# Minibinder design review: a Streptomyces pyridoxamine 5'-phosphate oxidase family protein

Target sequence: MKSDPAVTTPSSPAVSMPGRQMEELSADEALQLLGTVELGRIVFTRHALPAVRPVNHLLDAGDIIVQVQDGSTLAAVLAAQGDAGVVVAYEADVIDQGERLGWSVVATGYATVVTAPSEIERYGHLLQPWVEGTASGAIRIRPDIVTGFRLRESST

Starting binder, 66 residues: QSAFDIFKDAYAAHKEGKDVDLKEIIRSFPRVTRRQLLLELYDFVPEQGDPELKRIYDESVADYNQ

Backbone model:
């Protein structure tokens, strides 16, 4: 895909963060970065209100796999929707507040319960429950929209 | 070249009798890469029918979950 750079060149930068530039990520770059970390935040609706929970994740062929505890708020929301699933957002980031460098990514898509026994076992080997003695399940988020940004150093 | 490709090459060398420490190969990857490798090894290990490889895999999963 080719851009038309001559059409959109600004006359001068108006304002930027001092010493930093914000770069928009492609969906592929953002998803790749999401796969380099283990912790993120799932955003979902509970009782008509937004809820946010930190969770551990892994990527499997572009899907985000999250292990959740049975009886959790998120498990209850998904049980109520059955196979239809729910729309969620999933955010992960690495930002060094001192250096003001890093990235942030949000994936939005449907979350459903993983039901195939082999997939439950496969993911369960690599995502441990947060609370011992409690059964856990796996949730698959299929990203429909993936966005993100990177904070980079400006040229010297 | 993926971590899985690197591991498969190491495993082939190990089967040829070369002095390759397969568990150390797995441990040499950063944690997130190691997790992806272990995810792919889940299907690969049973396909080999190799009890030593199975033990190394099980120990590596246990180590990852420390």
């Amino acid at each position: 895909m080719k851009s038309d750079p001559a059409v959109t060149t600004p006359s001068s930068p108006a304002v930027s963060m001092p010493g930093r530039q914000m770069e928009e990520l492609s969906a592929d770059e953002a998803l790749q970065l999401l796969g380099t970390v283990e912790l993120g935040r799932i955003v979902f609706t509970r009782h008509a209100l937004p809820a946010v929970r930190p969770v551990n994740h892994l990527l499997d062929a572009g899907d985000i796999i999250v292990q959740v505890q049975d009886g959790s708020t998120l498990a209850a929301v998904l049980a109520a929707q059955g196979d239809a699933g729910v729309v969620v957002a999933y955010e992960a980031d690495v930002i060094d507040q001192g250096e003001r460098l890093g990235w942030s990514v949000v994936a939005t898509g449907y979350a459903t319960v993983v039901t195939a026994p082999s997939e439950i076992e496969r993911y369960g080997h690599l995502l441990q429950p947060w609370v011992e003695g409690t059964a856990s399940g796996a949730i698959r988020i299929r990203p429909d929209i993936v966005t993100g940004f990177r904070l980079r150093e400006s040229s010297t | 070249q993926s971590a899985f490709d690197i591991f498969k090459d190491a495993y082939a060398a190990h089967k040829e009798g070369k002095d390759v420490d397969l568990k150390e190969i797995i441990r040499s990857f950063p944690r997130v890469t190691r997790r992806q490798l272990l995810l792919e090894l889940y299907d690969f290990v049973p396909e080999q029918g190799d009890p030593e490889l199975k033990r190394i895999y099980d120990e590596s999963v246990a180590d990852y979950n420390q």

The site on this oxidase family protein combines a helix and loop around Thr36 to Glu38, a strand from His57 to Asp60, and a helix carrying Glu121, Arg122, His125 and Leu126. The starting binder meets it mainly through its third helix, with help from the fourth. All structures and binding effects here are model predictions, and experiments might disagree.

## Methionine at 35 and 36, lysine at 42, valine at 65

Methionines in place of the binder's Arg35 and Gln36, lysine in place of Tyr42 and valine in place of Asn65 greatly weaken predicted binding. The original residues bond to the target's Glu38, Glu121 and backbone at His57, Leu59 and His125. The variant has no reliable pose, and no single replacement can be blamed.

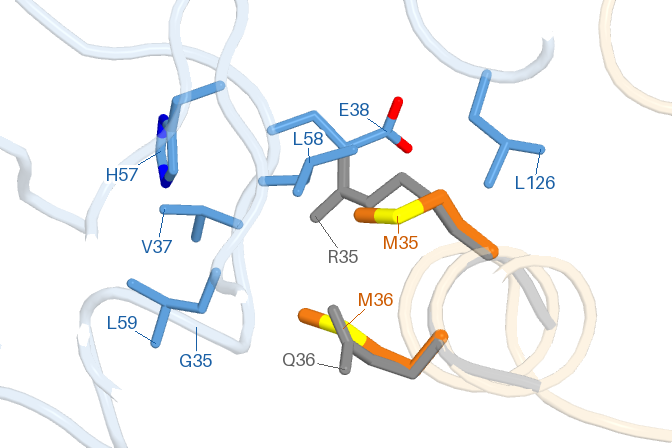
Methionines in place of Arg35 and Gln36, overlaid on the earlier pose near target Glu38, His57 and Leu59, with old side chains gray, new ones orange and target residues blue. In every panel, a dashed line is a polar contact in that particular model; the discussion ignores those that don't recur across predictions.

## Methionine in place of Gln36

When methionine in place of Gln36 is introduced alone, predicted binding weakens and the pose becomes uncertain. Glutamine's amide hydrogen-bonds to the target's Leu59 backbone, a role methionine probably cannot fill. The starting design remains the running best.

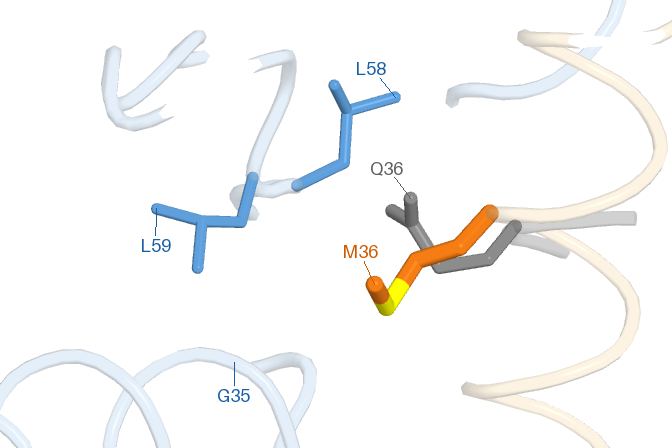
Methionine in place of Gln36, near target Leu58 and Leu59.

## Phenylalanine in place of Tyr42

Next comes phenylalanine in place of Tyr42. It helps predicted binding and is kept. The hydrogen bond to the target's Glu121 goes, but the ring still lies against Glu121 and Arg122 and now reaches His125, which also gains a hydrogen bond from the binder's Tyr57. The ring seems to matter more than the hydroxyl.

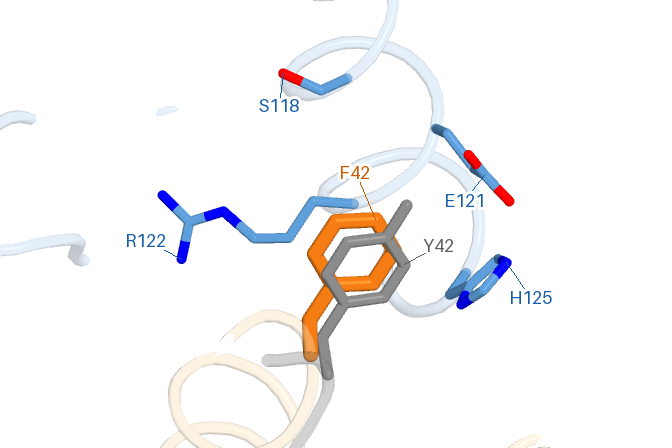
Phenylalanine in place of Tyr42, with target Glu121, Arg122 and His125.

## Tryptophan in place of Arg35

Tryptophan in place of Arg35 seems to hurt binding badly in the model, leaving no dependable pose. Arginine pairs with the target's Glu38, bonds to the His57 backbone and rests against Leu58 and Leu126. A rigid indole may be too bulky for that space.

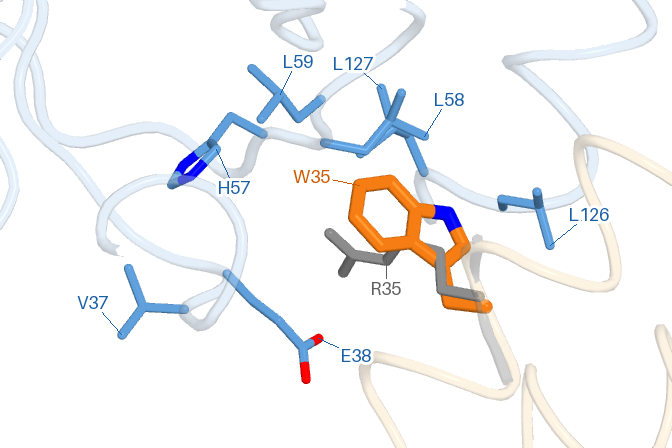
Tryptophan in place of Arg35, overlaid on the earlier pose near target Glu38, His57 and Leu58.

## Methionine in place of Val32

Methionine in place of Val32 greatly strengthens predicted binding and joins the running best. Both residues touch the target's Thr36 and Glu38, though the longer, flexible chain may fit them better. The contacts do not explain the gain: the binder actually loses Arg35's salt bridge to Glu38 and Gln36's bond to Leu59.

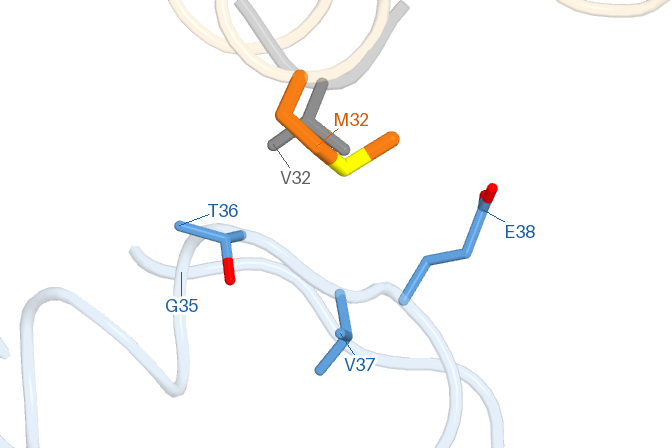
Methionine in place of Val32, beside target Thr36 and Glu38.

## Threonine in place of Asn65

With threonine in place of Asn65, predicted binding is much weaker and no pose is trustworthy. Asparagine, near the binder's C-terminus, hydrogen-bonds to the target's His125 backbone and touches Gln128. Threonine is polar too, but may be too short to make that bond.

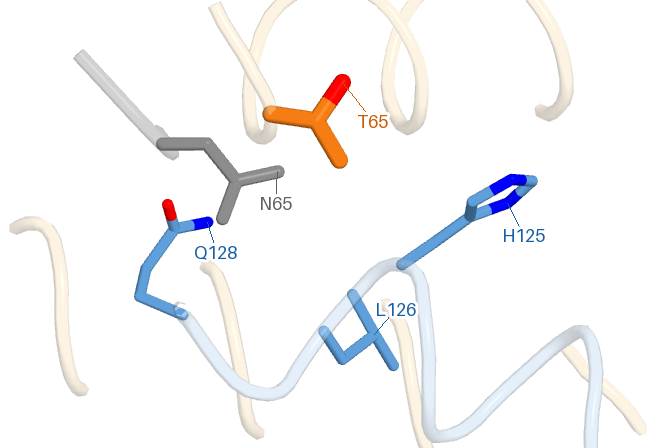
Threonine in place of Asn65, near target His125 and Gln128.

## Lysine in place of Pro46

Consider lysine in place of Pro46. It helps predicted binding and is carried forward. Proline has no lasting target contact, whereas lysine forms a salt bridge with the target's Glu121, and the binder's Arg35 regains its bridge to Glu38. Charge pairing plausibly contributes, as might removing proline from the third helix.

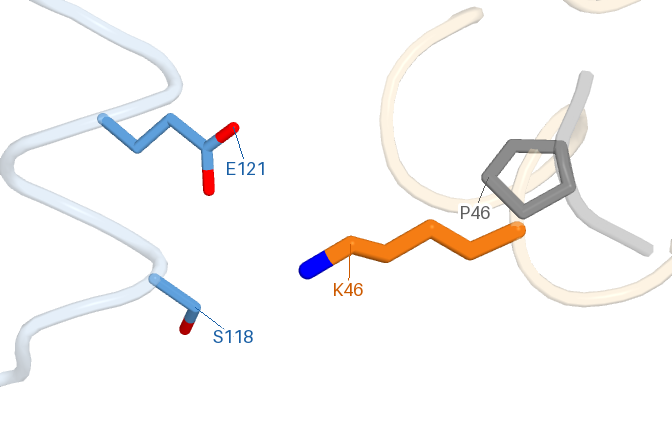
Lysine in place of Pro46, with target Ser118 and Glu121.

## Tyrosine in place of Phe29

Tyrosine in place of Phe29 appears to help binding in the model and is retained. Neither residue at this binder loop position contacts the target consistently, so the interface offers no explanation.

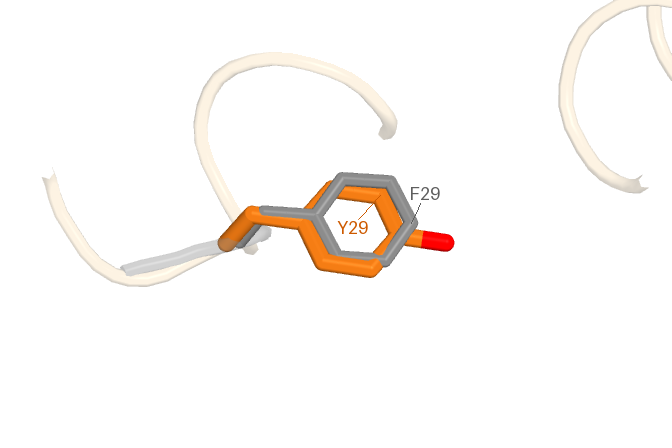
Tyrosine in place of Phe29, with no target residue close enough to draw.

## Valine in place of Phe42

Valine in place of Phe42 sharply weakens predicted binding, and no convincing pose remains. The ring spans the target's Glu121, Arg122 and His125, a surface that small, branched valine probably cannot cover.

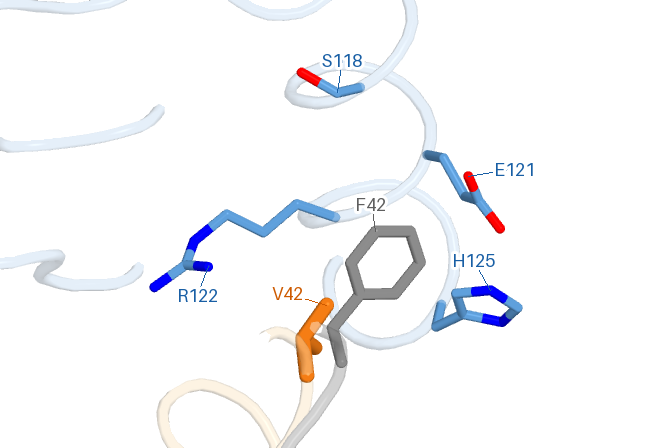
Valine in place of Phe42, near target Glu121, Arg122 and His125.

## Glutamine in place of Asn65

When glutamine in place of Asn65 enters the running best, predicted binding weakens. It preserves both the bond to the target's His125 backbone and the contact with Gln128, so the contacts leave the loss unexplained. The extra methylene may make the same bond costlier to hold.

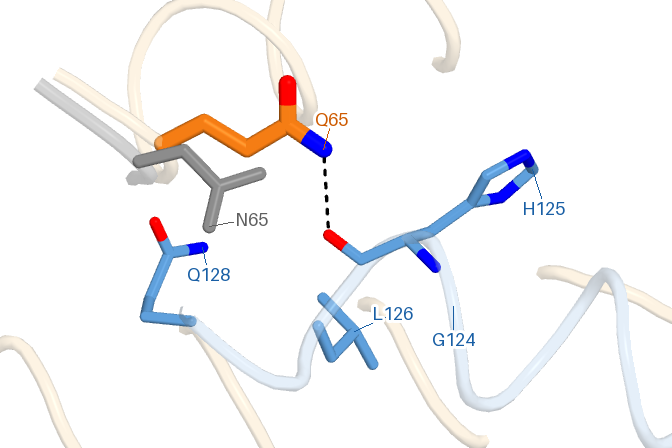
Glutamine in place of Asn65, with target His125 and Gln128.

## Glutamate at 5, glutamine at 35, tyrosine at 42, valine at 56

This variant combines glutamate in place of Asp5, glutamine in place of Arg35, tyrosine in place of Phe42 and valine in place of Ile56. The set helps predicted binding, and all four are kept.

Tyr42 restores the hydrogen bond to the target's Glu121 while still touching His125. Gln35 only grazes the target, giving up arginine's backbone bonds to Gly35, Val37 and His57. Elsewhere, the binder's Gln36 regains the Leu59 backbone and its Tyr64 bonds to Glu38. Positions 5 and 56 make no sustained contact. No replacement can be credited individually.

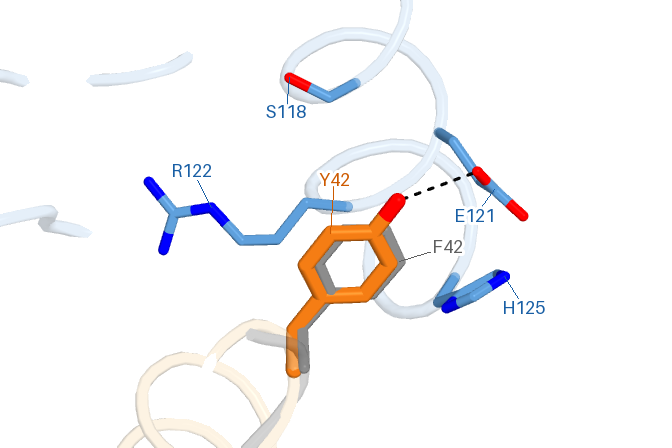
Tyrosine in place of Phe42, with target Glu121, Arg122 and His125.

## Proline in place of Met32

Proline in place of Met32 seems to hurt binding in the model. It touches the target's Thr36 but not Glu38, and the binder's Tyr64 also loses Glu38, although Gln35 settles against Leu58. Shorter reach is a likely cause.

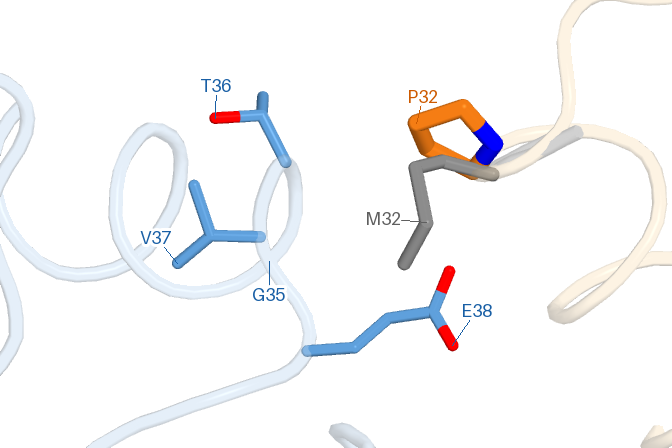
Proline in place of Met32, near target Thr36 and Glu38.

## Threonine in place of Met32

Threonine in place of Met32 weakens predicted binding. Again the target's Thr36 stays in contact, Glu38 is lost, and the binder's Gln35 meets Leu58. Since valine touches Glu38 yet also trails methionine, side-chain length may matter beyond that contact.

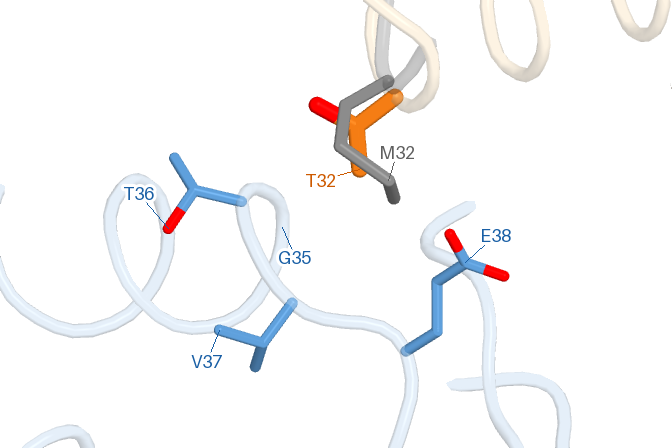
Threonine in place of Met32, near target Thr36 and Glu38.

## Isoleucine in place of Tyr42

With isoleucine in place of Tyr42, predicted binding falls steeply and the pose is unresolved. Tyrosine bonds to the target's Glu121 and covers Arg122 and His125. As with valine, hydrophobicity seems insufficient without a flat ring.

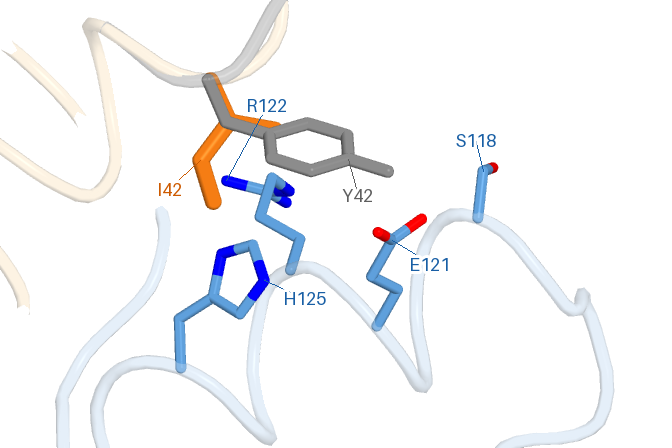
Isoleucine in place of Tyr42, overlaid on the earlier pose near target Glu121, Arg122 and His125.

## Methionine in place of Gln36, revisited

Now take methionine in place of Gln36 on the current running best. It hurts predicted binding severely. The bond to the target's Leu59 backbone disappears with no lasting contact to compensate, and the binder's Tyr64 loses Glu38. Both backgrounds suggest a preference for the amide.

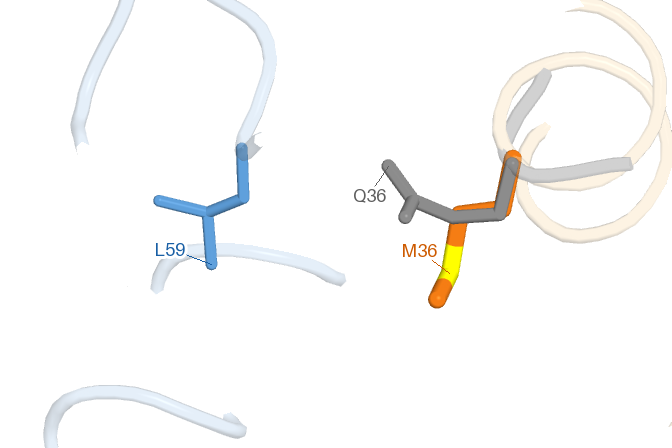
Methionine in place of Gln36, near target Leu59.

## Glycine in place of Tyr57

Glycine in place of Tyr57 appears to hurt modelled binding greatly, with no credible pose. This fourth-helix tyrosine both rests against and hydrogen-bonds to the target's His125. Glycine can do neither, and may also loosen the helix.

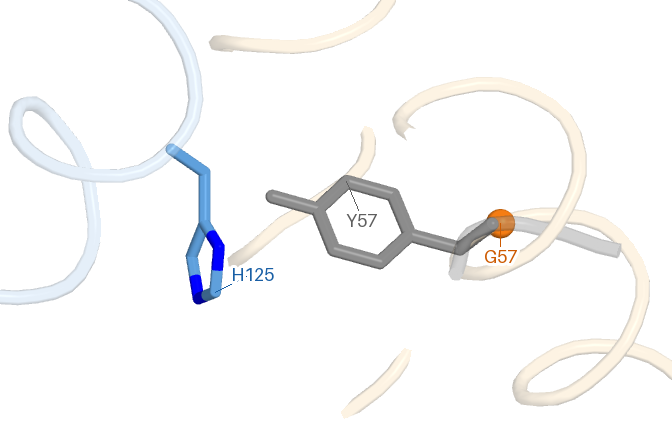
Glycine in place of Tyr57, near target His125.

## Tyrosine in place of Leu39

Tyrosine in place of Leu39 greatly weakens predicted binding and leaves the placement uncertain. Leucine nestles among the target's Leu58, Asp60, Arg122, Tyr123 and Leu126, with its backbone bonded to Arg122. The larger ring probably overfills this central pocket.

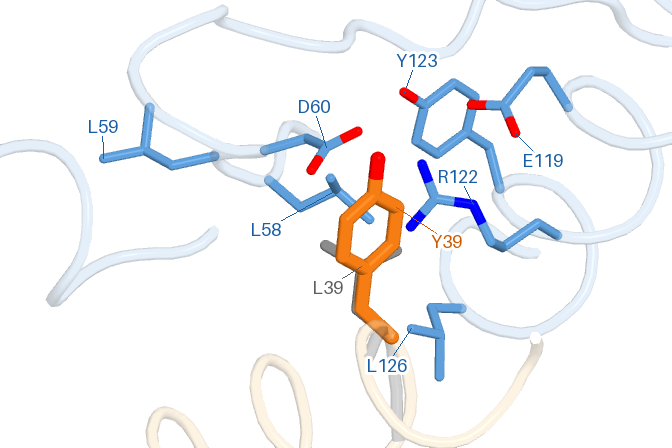
Tyrosine in place of Leu39, overlaid on the earlier pose among target Leu58, Arg122, Tyr123 and Leu126.

## Arginine in place of Tyr57

When arginine in place of Tyr57 is introduced, predicted binding is far weaker, without a reliable pose. Arginine offers length and hydrogen-bond donors, yet fares poorly as glycine does, suggesting that the target's His125 favors an aromatic partner.

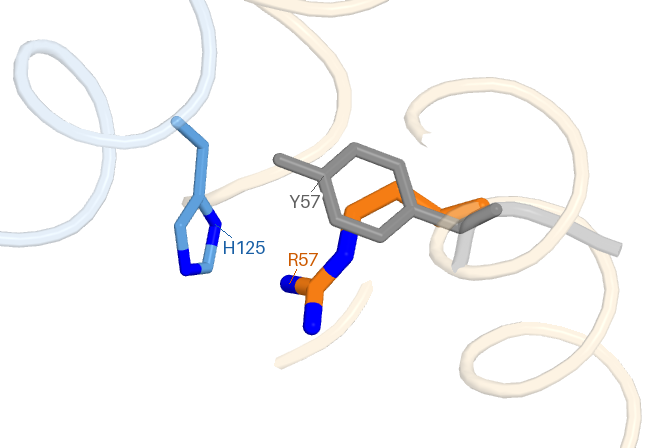
Arginine in place of Tyr57, near target His125.

## Threonine at 32, arginine at 35, phenylalanine at 37, leucine at 64

Consider threonine in place of Met32, arginine in place of Gln35, phenylalanine in place of Leu37 and leucine in place of Tyr64. Together they hurt predicted binding substantially.

Arg35 recovers its bonds to the target's Glu38 and His57 backbone, and Thr32 bonds to the Thr36 backbone. However, Thr32 and Leu64 both lose Glu38, and Leu64 only brushes Leu126. Position 37 has no persistent contact either way. Threonine is unfavorable alone, but the others' shares are unknown.

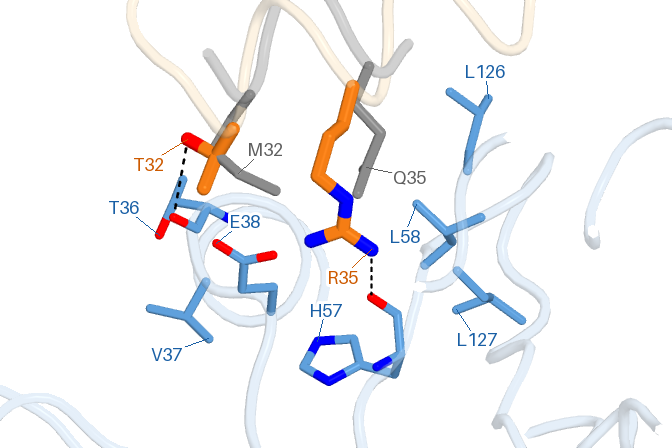
Arginine in place of Gln35 and threonine in place of Met32, near target Thr36, Glu38 and His57.

## The resulting design

The best design carries Glu5, Tyr29, Met32, Gln35, Lys46 and Val56, with position 42 back at tyrosine. It is predicted to bind far better than the start, with a confidently modelled interface.

Final sequence: QSAFEIFKDAYAAHKEGKDVDLKEIIRSYPRMTRQQLLLELYDFVKEQGDPELKRVYDESVADYNQ

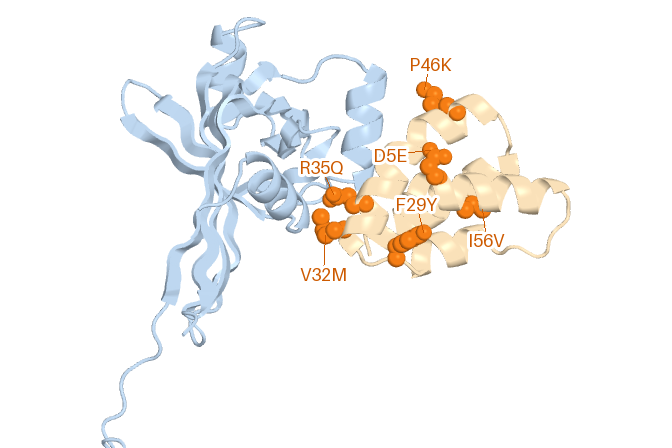
The whole final complex, with the target pale blue, the binder pale orange and side chains that differ from the start as orange spheres.

## What this target wants

The predictions favor a binder centered on Leu39, with Leu38 and Tyr64 against the target's Leu126. Along the target's Glu121 to His125 helix they favor rings: phenylalanine or tyrosine at binder position 42, and tyrosine at 57, with Val61 also touching His125. Methionine is the preferred residue tried at 32, where the target's Thr36 and Glu38 lie; the binder's Arg31 and Tyr64 also bond to Glu38.

Exposed target backbone appears to suit amides, with binder Gln36 at Leu59 and Asn65 at His125. Position 35 accommodates arginine or, in combination, glutamine. Lys46 and Tyr29 are favored, though neither holds a steady contact in the final model.

The predictions argue against tryptophan at 35, tyrosine at 39, branched aliphatic residues at 42, short side chains at 32, methionine at 36, glycine or arginine at 57, and threonine or even glutamine at 65.